The DUF559 domain-containing protein from a TACK group archaeon poses a mixed chemical problem: its site combines an exposed strand edge, hydrophobic side chains and many basic residues. A binder has to satisfy backbone hydrogen bonds and cover greasy surface while accommodating the surrounding charge. Each structure and effect reported here comes from a computed prediction of the interface, not from measurement.

Target sequence, possibly one domain of the protein: MRRKVKRRLRTRARIWRITPKAYTSGEMAVIRELQSRGITFFTQQQVRVGSRRFIIDIFVPPNIAVEIDGPHHMSSLRASRDKVKDELLRSMGVKVLRFQDSVARSKPSEVVDAIVREIEASQSKE

Starting design, an 84-residue minibinder: SELEIEVDGAGSVTLEVEKDGDIYTVDVKVKDKSEEEADEIVDEIADIAEEKTGLNAMIQIFEPVTDKDGKVTYVYRLMLFPAQ

Here is the predicted structure of the unmutated complex.
Amino acid sequence: MRRKVKRRLRTRARIWRITPKAYTSGEMAVIRELQSRGITFFTQQQVRVGSRRFIIDIFVPPNIAVEIDGPHHMSSLRASRDKVKDELLRSMGVKVLRFQDSVARSKPSEVVDAIVREIEASQSKE
Amino acid sequence: SELEIEVDGAGSVTLEVEKDGDIYTVDVKVKDKSEEEADEIVDEIADIAEEKTGLNAMIQIFEPVTDKDGKVTYVYRLMLFPAQ
């Protein structure tokens, strides 16, 4: 039985193991709420798409990315990188939800309600 | 699963394939290799998976697991999504 391997590989970015950073208070609030509801998730999830690497603040499999913008979202370079990231993930079929840290901190159950609505929208539930 | 993938170093590589709707998930574990070698292997697996399915791969990269003897296993999950 033939197995075809495409050897025309693109230039690969080196793989870095990223040291996790401390969670913001908004991230912690959402994490605690997800845990209390028994929802499967990953935090500070490193992903690679082609030659590009990203950290997703909270990934809810199979296809939900949740980004919680901290108080240090100040530079135009960081804003441009977030745009490229969100566009690439969305073009893959990943649903990207973005919240300010202050909202996540003060209203974590509303944030998780939005996540649950996306989970339910992706499922065939009758 | 219907997706089968063959790579060099088979004894060092464990693949588990699952399908959830239109999305394939391929759990990949690599042992007895350096981090760089493991990363190259998962890149090759992703290339093969994309070619066979016509889907686009995103690689989740997890913390390596070190056993009591100091042996490291590298852990990945390929998510294969329909093209948009």

In this first template, the binder's strand 3 pairs with the target through backbone hydrogen bonds from I59 to R48 and from I61 to Q46. Acidic residues on the binder's helix meet target arginines, and its strand 5 rests against target P62, N63, M92 and V94. All mutations are in the binder.

The first candidate, I23H/D39I/N56W, is predicted to weaken binding sharply. In the template, I23 touches target P62 and N63, D39 forms a salt bridge with target R17, and N56 lies against target M92. The candidate has no reliable placement, so lost charge and added bulk are both possible causes.

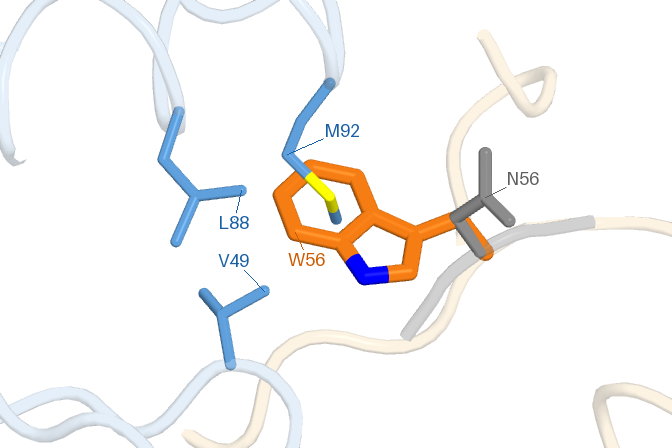
N56W overlaid on the earlier pose near target V49, L88 and M92, with the old side chain gray, the new one orange and target residues blue. Each close-up shows one of several predicted models, with close polar atoms joined by dashes; the text follows the consensus of the predictions, so the two can differ.

With E36R/M58G/Y74H, computed binding goes down steeply and no credible complex emerges. E36 has no stable contact and Y74 only grazes target R17, but M58 covers target V47, V49 and F59. Stripping that side chain to glycine is the likeliest cause, though it is not tested alone.

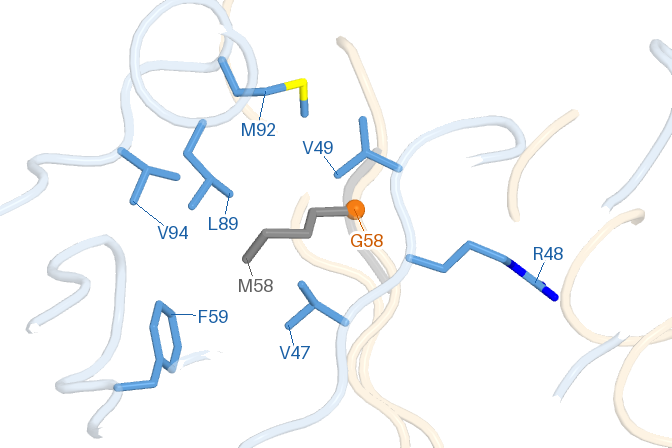
M58G overlaid on the earlier pose, among target V47, V49, F59 and V94.

K52L ranks level with the template and is not kept. Neither lysine nor leucine at this helix position holds a contact with the target, and a new touch between binder E6 and target R2 brings no evident benefit.

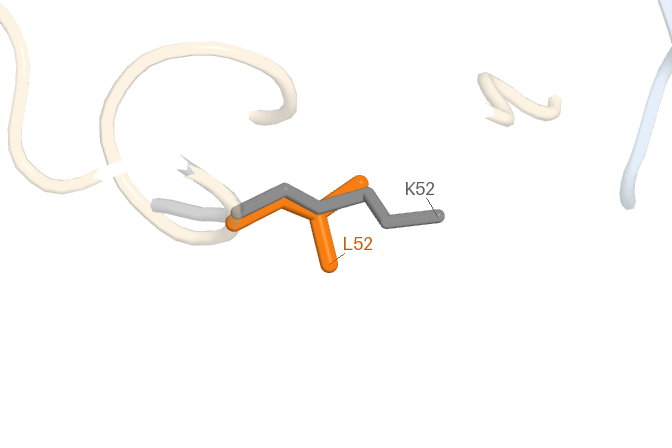
K52L, with the old binder overlaid on the new pose and no target residue close enough to draw.

Q60D is expected to hurt badly. Glutamine on strand 3 lies against target Q45 and F59, whereas the aspartate variant finds no dependable pose. A shorter, charged side chain probably loses that packing and is costly to bury beside an aromatic ring, even on a basic target.

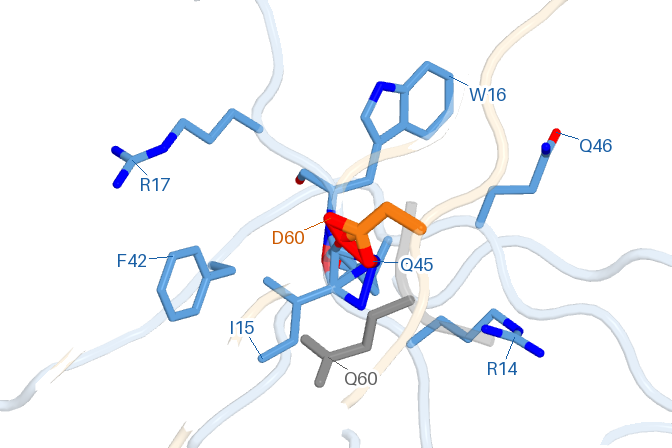
Q60D with target R17, F42, Q45 and Q46.

The modelled interface deteriorates severely with E40L/K52M/M58Q, leaving the binder's position uncertain. Helix residues E40 and K52 have no lasting target contacts to lose. Suspicion again falls on position 58, where a polar amide would replace methionine against hydrophobic residues.

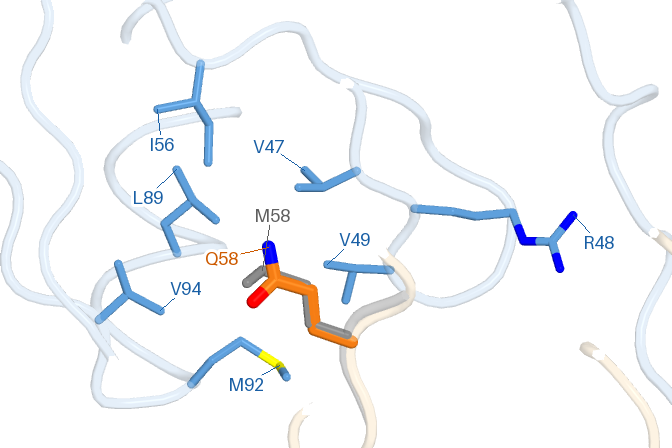
M58Q overlaid on the earlier pose, near target V47, V49, L89 and M92.

A57P is predicted to strengthen binding and becomes the template. Like alanine, proline at this point in strand 3 only brushes target R48, V49 and M92. The pose shifts, however, bringing binder M58 onto target V94 and binder I61 onto target R48. Proline's restricted backbone may help seat the neighbouring residues.

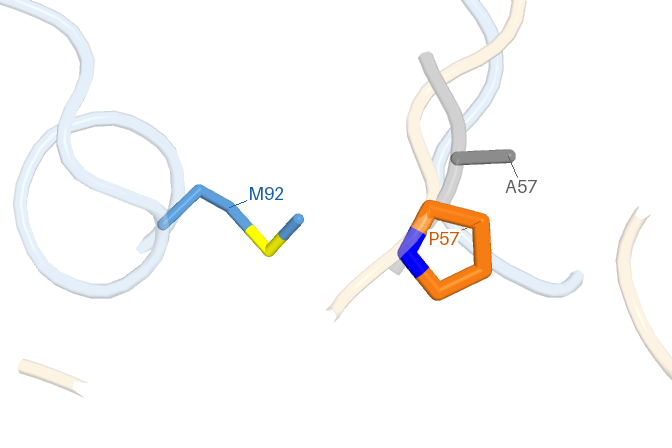
A57P beside target M92.

M79I leaves computed binding essentially unchanged, so methionine stays. Both side chains reach from strand 5 to target F59 and P62, suggesting that this spot accepts more than one hydrophobic shape. Binder M58 loses its contact with target V94 at no apparent cost.

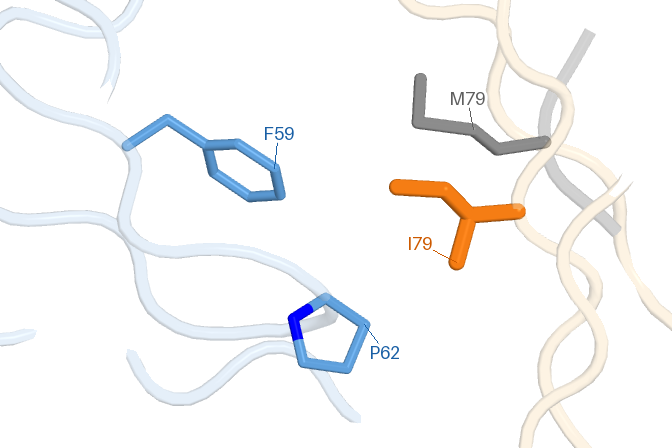
M79I with target F59 and P62.

F81T ranks far lower. Phenylalanine on strand 5 spans target N63, M92 and V94, while threonine touches only G93. The pose moves, binder Q84 leaves target S91, M92 and G93, and binder D20 approaches the like charge of target E126. A small polar residue seems unable to cover this patch.

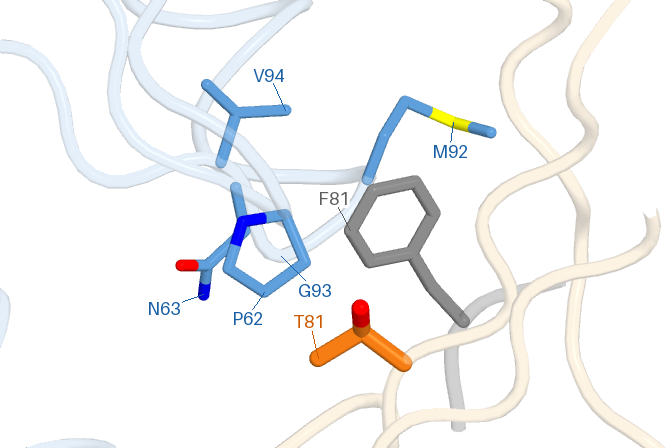
F81T with target N63, M92, G93 and V94.

For I23Y/M58Q/F81I, computed binding drops heavily and the complex is unresolved. The mutations disturb I23 against target P62 and N63, M58 in its hydrophobic seat, and F81 against target N63, M92 and V94. M58Q recurs in a poor result, but the blame cannot be divided.

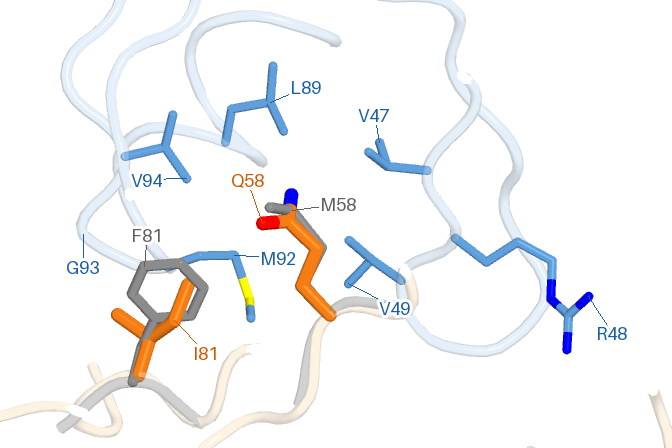
M58Q/F81I overlaid on the earlier pose, near target V47, V49, M92 and V94.

With I61V the modelled interface improves, and this candidate is the new template. Valine keeps isoleucine's backbone hydrogen bonds to target Q45 and Q46 and its packing on Q46 and R48. In the shifted pose, binder E6 meets target R2, binder L15 meets target V5, and binder E16 forms a salt bridge with target R10. The smaller, still strand-friendly side chain may let the binder settle better.

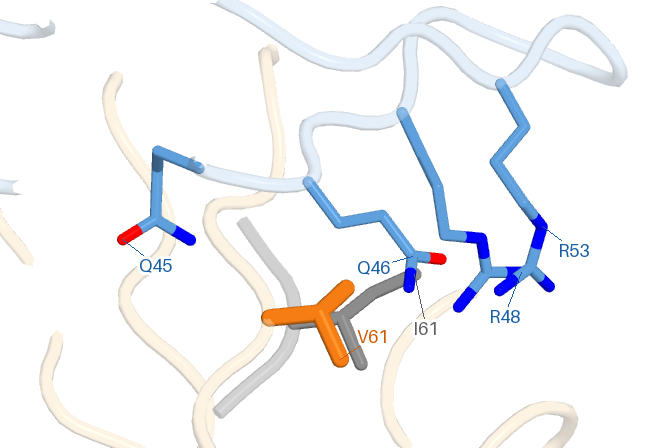
I61V with target Q45, Q46, R48 and R53.

K19R makes no real difference to predicted binding and is set aside. Neither basic residue engages the target from strand 1. The pose shifts and the contacts just gained by binder E6, L15 and E16 disappear, which suggests that they contribute little.

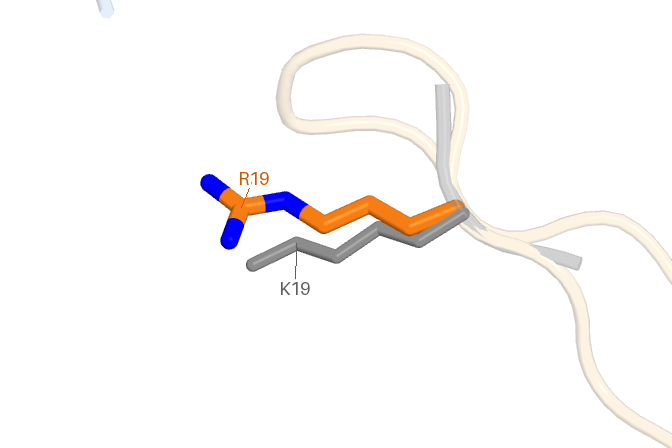
K19R, with no target residue close enough to draw.

L15M/E16Y/V61Q is expected to hurt. On strand 1, M15 still touches target V5, but Y16 trades the salt bridge with target R10 for packing on target L9, and binder V17 loses its backbone hydrogen bond to target R8. Q61 keeps the strand pairing and hydrogen-bonds to target Q46, yet gives up valine's packing on Q46 and R48. Any of these losses could contribute.

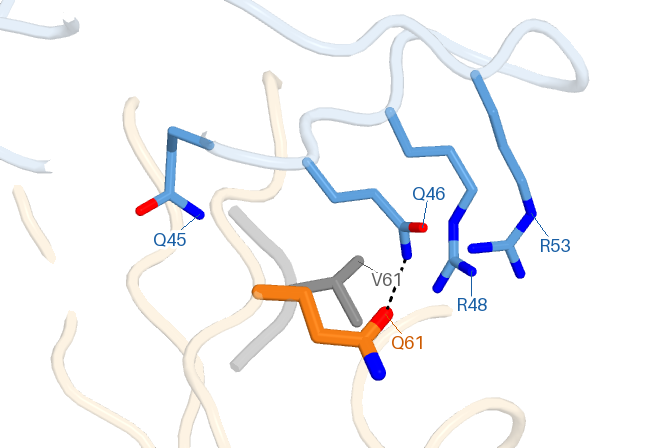
V61Q with target Q45, Q46, R48 and R53.

Computed binding goes far down with T14D/I59D/M79S. D14 loses threonine's faint contact with target R3. D59 retains the backbone bond to target R48 and adds a salt bridge to it, while S79 abandons target F59 and scarcely reaches P62. The pose shifts and strand 1 contacts fall away. The new charge pair evidently does not offset the rest, perhaps because hydrophobic cover is lost and aspartate suits strands poorly.

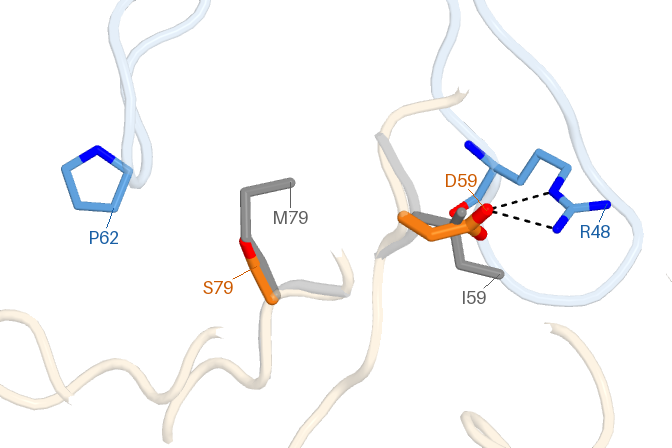
I59D/M79S with target R48 and P62, the old binder overlaid on the new pose.

M58I is predicted to weaken binding greatly. Isoleucine still touches target V47, V49 and V94 but misses F59, and the pose shifts, releasing the contacts of binder E6, L15 and E16. Hydrophobicity alone is apparently insufficient here: methionine's long, unbranched chain seems to fit where a branched one cannot.

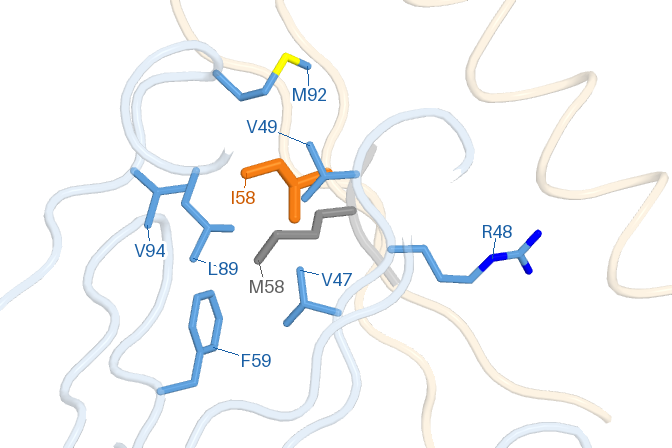
M58I among target V47, V49, F59 and V94.

E4L/G11V/D27Y ranks lower. Loop residues E4 and G11 only skim the target's N-terminal segment, D27 on strand 2 has no stable contact, and none of the replacements engages the target. Binder R77 gains target F42, while binder E16, V17 and M58 lose target R10, R8 and V94, respectively. The effect looks indirect.

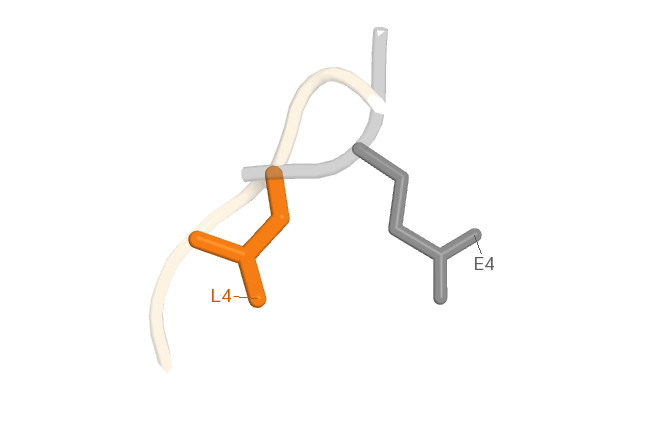
E4L, with the old binder overlaid on the new pose and no target residue close enough to draw.

The modelled interface deteriorates markedly with P82V. Proline, in the loop after strand 5, hardly touches target M92, and valine makes no stable contact. The pose shifts and binder E6, L15 and E16 disengage, as they do with the neutral K19R, so contacts do not explain the drop. Proline may hold the loop in shape.

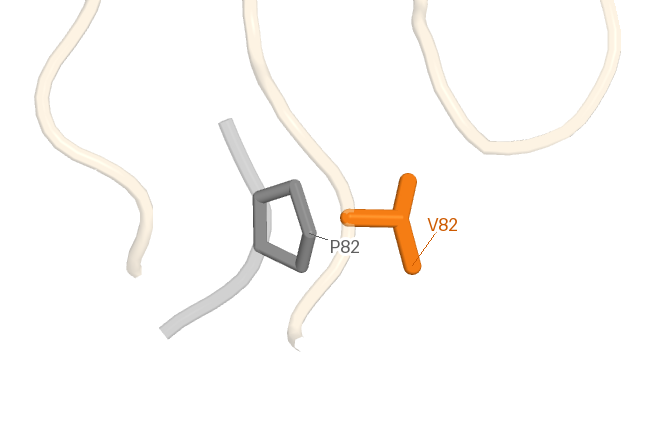
P82V, with the old binder overlaid on the new pose and no target residue near enough to show.

E35L/D39E/F81L is expected to help and is kept. Helix position 35 has no stable contact before or after. Position 39, which by now pairs with target R48, switches its salt bridge to target R53. L81 keeps target N63 and exchanges M92 and V94 for G93. Binder N56 gains a hydrogen bond to the backbone of target M92, and binder I59 and Q60 gain packing on target R48 and F42, although some strand 1 contacts are lost. No single mutation can be credited.

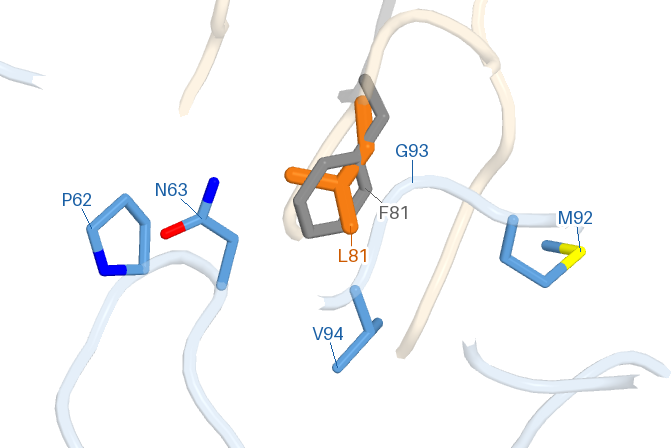
F81L with target N63, M92, G93 and V94.

This last template is the best design overall. It carries E35L/D39E/A57P/I61V/F81L, has a confidently modelled interface and ranks far above the start.

Final sequence: SELEIEVDGAGSVTLEVEKDGDIYTVDVKVKDKSLEEAEEIVDEIADIAEEKTGLNPMIQVFEPVTDKDGKVTYVYRLMLLPAQ

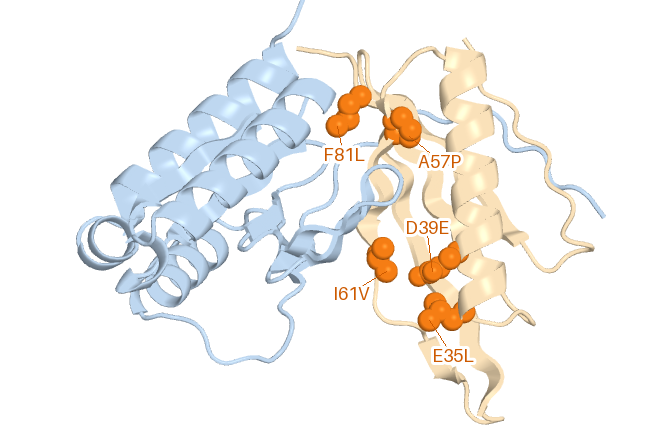
The final complex, with the target pale blue, the binder pale orange and the side chains that differ from the start as orange spheres.

For this target, the predictions favor a binder built around strand 3, with I59 and V61 pairing their backbones with target R48 and Q46. Position 58 does best as a long, flexible hydrophobic residue reaching target V47, V49 and F59, and position 60 as a neutral glutamine against target F42, Q45 and F59. Proline is preferred at 57 and compact valine at 61. On strand 5, methionine or isoleucine at 79 covers target F59 and P62, and phenylalanine or leucine at 81 reaches target N63, followed by proline at 82. Acidic residues at 39 and 43 complement target R53 and R48 from the helix, though their separate value is untested.

The predictions argue against shortening or branching position 58, placing aspartate at 60, using a small polar residue at 81, or replacing P82 with valine. Extra contacts with the target's N-terminal segment come and go without reliably tracking the outcome, and an added salt bridge is no guarantee of a gain when central packing is given up.